# Mutating a nanobody against the flagellar export chaperone FliS

The target is the flagellar export chaperone FliS from Oscillospiraceae.

Target sequence: MNPYQKYMQQSVTTMTPGQLLIALYDKAITEINKAIIFIEEKDIPRAHNSIMRVSDIVDALDAHLKVKYEISDNLAALYQYFRERLVQANVKKDPEILKEILPMITDLRDAFFEANKLVK

Starting nanobody, numbered sequentially rather than by an antibody scheme: EVQLVESGGGLVQAGGSLRLSCAASGSIAGIIMMGWYRQAPGKQRVVVASILSGGSTPYSNSVKGRFTISRDNAKNTVYLQMNSLKPEDTAVYYCWLLSALNTDYWGQGTQVTVSS

Co-folded model of the target and the binder:
Amino acid sequence: MNPYQKYMQQSVTTMTPGQLLIALYDKAITEINKAIIFIEEKDIPRAHNSIMRVSDIVDALDAHLKVKYEISDNLAALYQYFRERLVQANVKKDPEILKEILPMITDLRDAFFEANKLVK
Amino acid sequence: EVQLVESGGGLVQAGGSLRLSCAASGSIAGIIMMGWYRQAPGKQRVVVASILSGGSTPYSNSVKGRFTISRDNAKNTVYLQMNSLKPEDTAVYYCWLLSALNTDYWGQGTQVTVSS
């Protein structure tokens, strides 16, 4: 169990599912931006670590999906797309791949943030 | 209740183009994403393309560069422009919508047949 899956498991009594989801997306956005900076500075170990943290966050989001949703193939496929792109970004140290997925993760975060306002 | 109606399928020769439409109607609360799946004969459904509410458009590798997904928010309609069609693209294409209530909706499907 990665630390973000453990965070979700431990936080269920103090945060709503929507709050946990937003917290994970926000952390992923932060780590992507850090990874872009570290790549540009040629700090390969720190770039690697930040990209791996994003991958761990995606795994936690996907694990949460499998527990809560019976049919959400499109969202699961999107998380699989992120995993594949993160692997390539890390292998190539290519910040353009990270810049490609950053708006996608941001869009998901914003969509769920607005959705949480519609749910009492 | 949400209903999805697909249209635009048909028979086309390899190299040709088709445009699929999917109109969403009913009580739509907070669309997270819409998209298209396809199911070839004897195969499982696989994702083709998605459009997120913020406008991002992830594609499967098999269609990237040939297919374009777009949305008309005023009409709650998503489109799939399919260019450079191949026999491997032959499938039933299903429109899909994820709502804010984490409810998936599926269309009835539209047949696309690409002849060699």

Every structure and binding outcome described here is a computed prediction, and none has been measured.

## A100L

The binder's A100, in CDR3, rests against A115 on a target helix. The predicted affinity of the A100L variant, set against the starting design, comes out behind. The variant has no reliably modelled position on the target, so contacts cannot explain the loss. The starting design remains the running best.

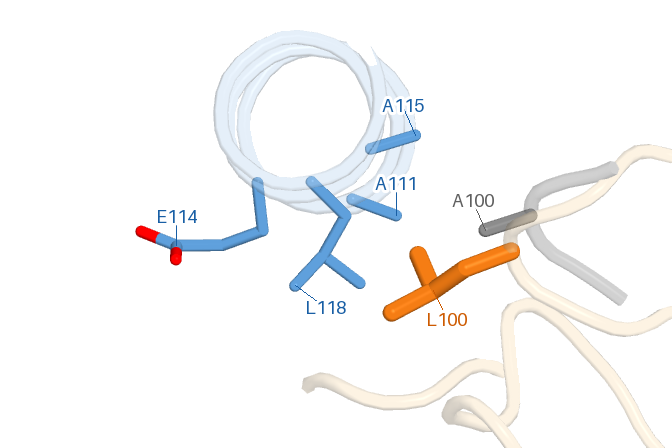
A100L beside target A111, E114, A115 and L118, with the old side chain gray, the new one orange and target residues blue. These views use one predicted model apiece and draw its polar contacts as dashes; the description keeps to bonds found in a majority of the models.

## L52F+G54H+D104L

In CDR2, L52 lies against target L78, M104, D107 and L108, while G54 grazes D107. In CDR3, D104 hydrogen-bonds to the backbone of target S72. The L52F+G54H+D104L variant loses predicted affinity, and its binding geometry is uncertain. Phenylalanine may crowd the site, and leucine cannot make the aspartate's hydrogen bond, but the effects cannot be separated.

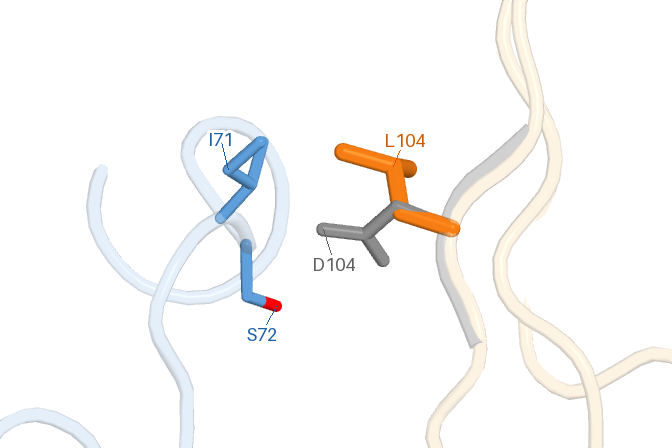
D104L near target I71 and S72, with the variant overlaid on the earlier design's pose.

## S50Y+G54Y+D104N

S50 in CDR2 has no steady partner, G54 lightly touches target D107, and D104 bonds to target S72. Judged against the running best, S50Y+G54Y+D104N confers diminished predicted binding. No dependable complex emerges. Two added rings may overfill the space around CDR2, although removing the charge at position 104 could also matter.

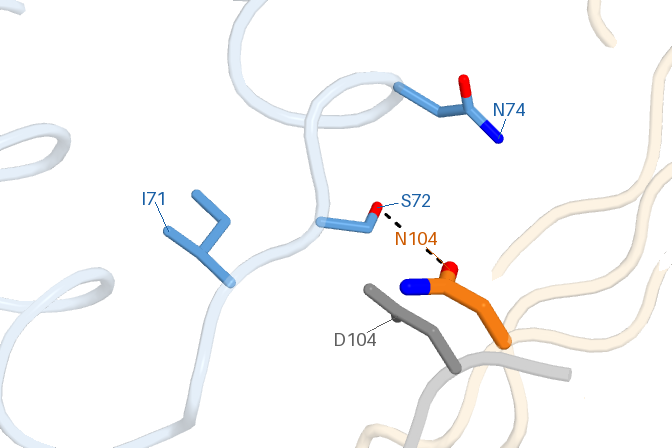
D104N with target I71, S72 and N74.

## P58A

P58 in CDR2 nestles against target L78, Y81 and M104. With P58A, predicted binding suffers. The variant cannot be placed with confidence. Alanine offers less nonpolar surface and restrains the backbone less than proline, and either difference could account for the loss.

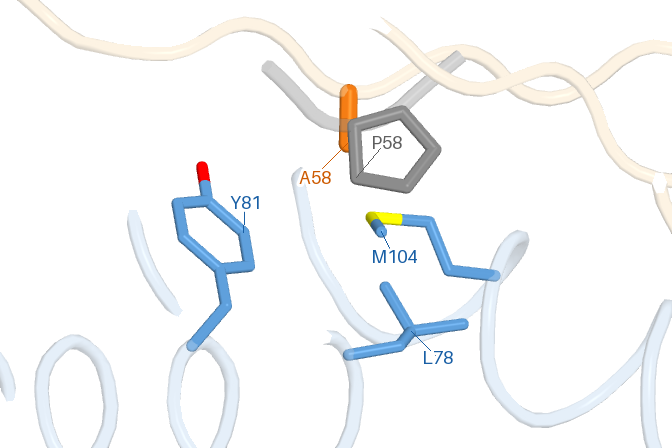
P58A with target L78, Y81 and M104.

## G54R+G55Y+W96R

The CDR2 glycines G54 and G55 skim target D107, and W96 in CDR3 leans on target N74. Modelled binding under G54R+G55Y+W96R is impaired. Without a trustworthy complex, the cause stays open: the loop may need its flexible glycines, or arginine may fit poorly at position 96.

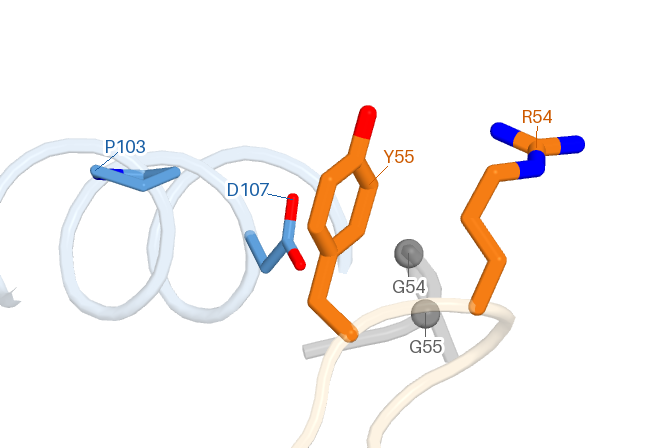
G55Y and G54R near target P103 and D107, overlaid on the earlier design's pose.

## S53R+A100L+N102L

S53 in CDR2 just reaches target A111, while A100 and N102 in CDR3 contact target A115 and Y69, respectively. The predicted affinity of the S53R+A100L+N102L variant, set against the running best, comes out far ahead, and all three mutations are carried forward.

R53 now rests on target A111, L100 covers target E114, A115 and L118, and L102 meets the rings of target Y69 and F112. The binder's L101 also picks up target L118, while L98 lets go of target L75. A broader hydrophobic surface on CDR3 is a plausible reason for the gain. Since A100L alone is unfavorable, the gain appears to need at least one of the other two mutations.

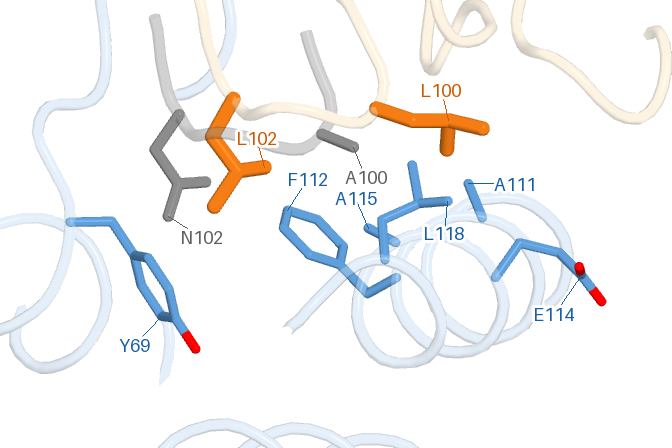
A100L and N102L with target Y69, A111, F112, E114, A115 and L118.

## S56Y

S56 in CDR2 touches target M104 and hydrogen-bonds to target D107 through both backbone and side chain. The S56Y variant gains predicted affinity and becomes the running best.

Y56 gives up those bonds but spreads across target P103, M104 and D107, and the backbone of binder R53 now bonds to D107. Elsewhere, L98 and L102 gain target I71 and A115, while P58 and L100 lose target M104 and E114. The ring's wider coverage probably pays because D107 still has a polar partner.

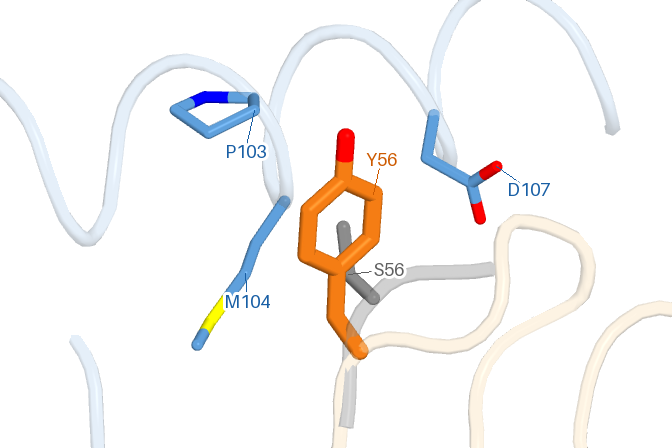
S56Y with target P103, M104 and D107.

## Y56P

The ring of Y56 lies over target P103, M104 and D107. Judged against the running best, Y56P confers greatly diminished predicted binding. No reliable bound arrangement is found. Proline removes the aromatic surface and the backbone NH, and it may also distort CDR2.

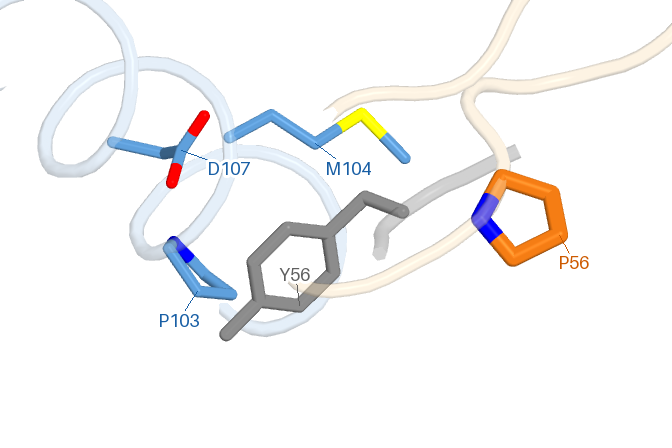
Y56P near target P103, M104 and D107, overlaid on the earlier design's pose.

## L102V

L102 in CDR3 sits among target Y69, I71, F112, A115 and V119. With L102V, predicted binding suffers badly, and the binder's placement becomes uncertain. Valine is also hydrophobic, but it is shorter and branches next to the backbone, which suggests that this pocket calls for leucine's reach and shape.

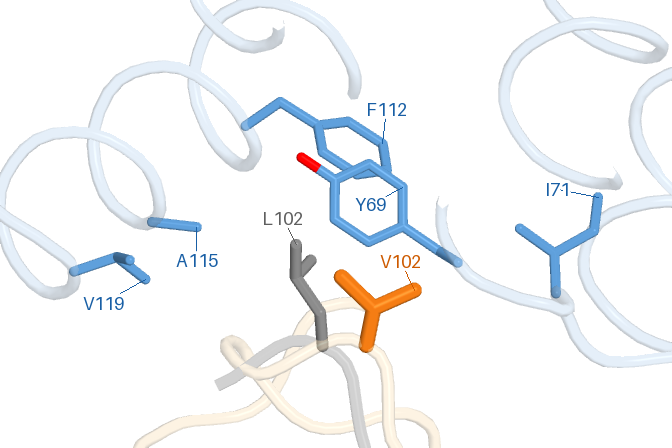
L102V with target Y69, I71, F112, A115 and V119.

## M33E

M33 in CDR1 presses against target L78. Modelled binding under M33E is severely impaired. There is no credible complex to inspect, but a likely cost is stripping water from a carboxylate to set it against a nonpolar surface.

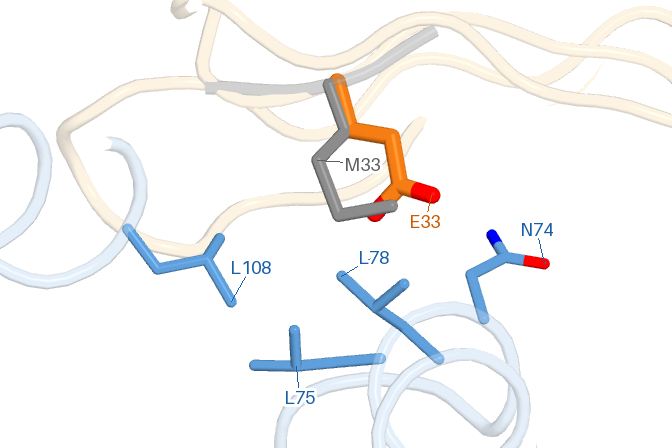
M33E near target N74, L75, L78 and L108, overlaid on the earlier design's pose.

## L98I

L98 in CDR3 contacts target I71 and L75. The predicted affinity of the L98I variant, set against the running best, comes out behind. I98 only brushes target I71, S72 and L75, although framework W106 gains a contact with S72. The two side chains are the same size, so the shifted branch point seems to loosen the fit.

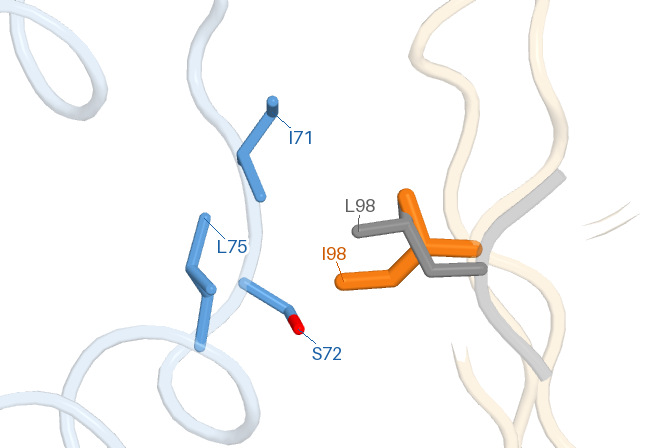
L98I with target I71, S72 and L75.

## W96S

The bulky W96, at the base of CDR3, lies against target N74. The W96S variant gains predicted affinity and is carried forward.

S96 hydrogen-bonds to target N74, which binder M33 now also touches. Framework R45 forms a salt bridge with target D73, and P58 regains target M104, while L98 and L102 release target I71 and A115. A small hydroxyl-bearing side chain probably suits the asparagine better than a large ring does, and it may let neighboring residues settle closer.

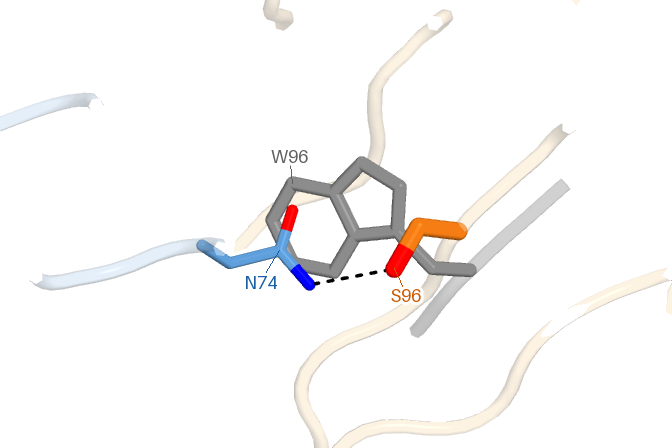
W96S with target N74.

## R53S+Y56S+L100R

The backbone of R53 bonds to target D107, Y56 covers target P103, M104 and D107, and L100 contacts target A115 and L118. Judged against the running best, R53S+Y56S+L100R confers sharply diminished predicted binding.

S53 scarcely reaches target A111. S56 recovers its bonds to target D107 but misses P103, and R100 lies along target E114 and L118. Three other links disappear: G54 to target D107, L101 to target L118, and D104 to the backbone of target N74. Undoing the favorable S56Y probably contributes, although each mutation's share is unknown.

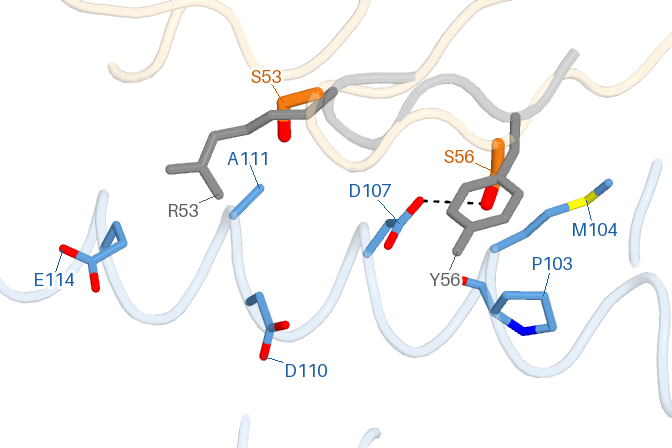
Y56S and R53S with target P103, M104, D107, D110, A111 and E114.

## D104Y

The binder's D104 hydrogen-bonds to target S72 and N74 and to the backbone of D73 and N74, despite lying near the like charge of D73. With D104Y, predicted binding suffers heavily.

Y104 rests on target I71 and S72 without any of those bonds. Framework Y37 trades target A77 for D73, and K64 no longer lies near target R85. The aspartate's polar network appears to be worth much more than relief from charge repulsion.

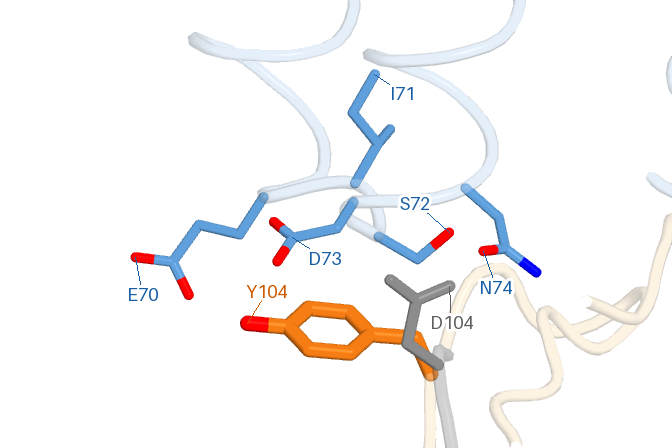
D104Y with target E70, I71, S72, D73 and N74.

## L100M

L100 in CDR3 sits on target A115 and L118. Modelled binding under L100M is essentially preserved, and the running best keeps leucine. M100 holds target A115 and exchanges L118 for E114, apparently an even trade between nonpolar side chains of similar size.

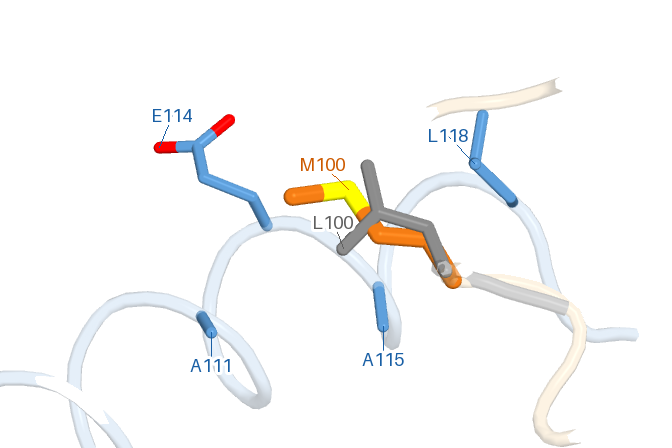
L100M with target A111, E114, A115 and L118.

## P58M+L98H+L100E

P58 contacts target Y81 and M104, L98 meets target N74 and L75, and L100 lies on target A115 and L118. The predicted affinity of the P58M+L98H+L100E variant, set against the running best, comes out far behind. Its binding mode is unresolved. Losing proline's rigidity, putting histidine beside target L75 and bringing glutamate near target E114 could each contribute.

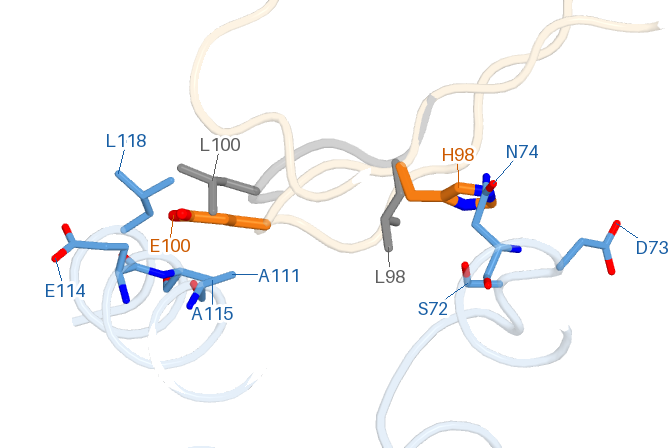
L98H and L100E near target S72, D73, N74, A111, E114, A115 and L118, overlaid on the earlier design's pose.

## L100F

Here an aromatic ring replaces the CDR3 leucine that touches target A115 and L118. The L100F variant roughly keeps its predicted affinity, and the running best is unchanged. F100 spans target E114, A115 and L118, but L101 loses L118 and Y37 loses target A77. These changes may simply cancel.

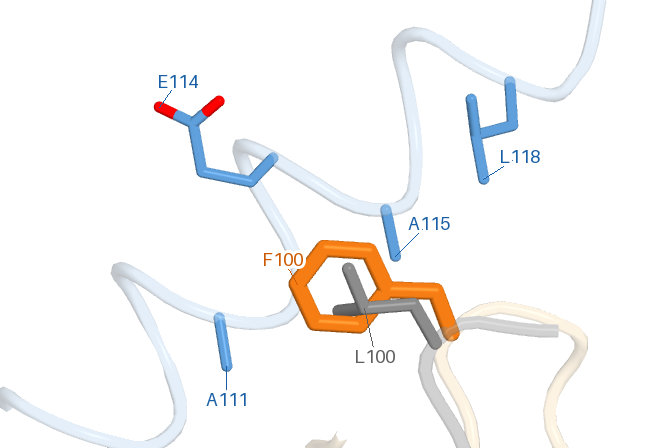
L100F with target A111, E114, A115 and L118.

## The final design and what the target favors

The best design overall carries S53R+S56Y+W96S+A100L+N102L. It is predicted to bind far better than the starting nanobody, and its interface is modelled with confidence.

Final sequence: EVQLVESGGGLVQAGGSLRLSCAASGSIAGIIMMGWYRQAPGKQRVVVASILRGGYTPYSNSVKGRFTISRDNAKNTVYLQMNSLKPEDTAVYYCSLLSLLLTDYWGQGTQVTVSS

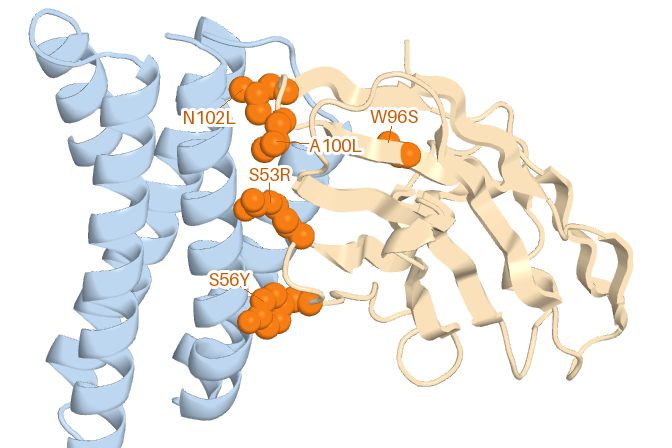
The whole final complex, with the target pale blue, the binder pale orange and side chains that differ from the start as orange spheres.

The predictions favor well-fitted nonpolar side chains against the target's helices. In CDR3, that means leucine at 102 against target Y69 and F112, and leucine at 98 against target L75. Position 100, over target A115, is more tolerant: leucine, methionine and phenylalanine serve about equally in the final background, although leucine alone sets the starting design back. In CDR2, tyrosine at 56 and proline at 58 are favored around target M104, while L52 and CDR1's M33 cover target L78. R53 bonds to target D107 through its backbone, and the value of its side chain is not isolated.

Along target S72, D73 and N74, the predictions favor polar partners: aspartate at binder position 104 and a small serine at 96, supported by framework Y37 and R45.

They disfavor a negative charge at binder position 33, proline at 56, alanine at 58, beta-branched replacements at 98 and 102, and an aromatic ring in place of the hydrogen-bonding aspartate at 104.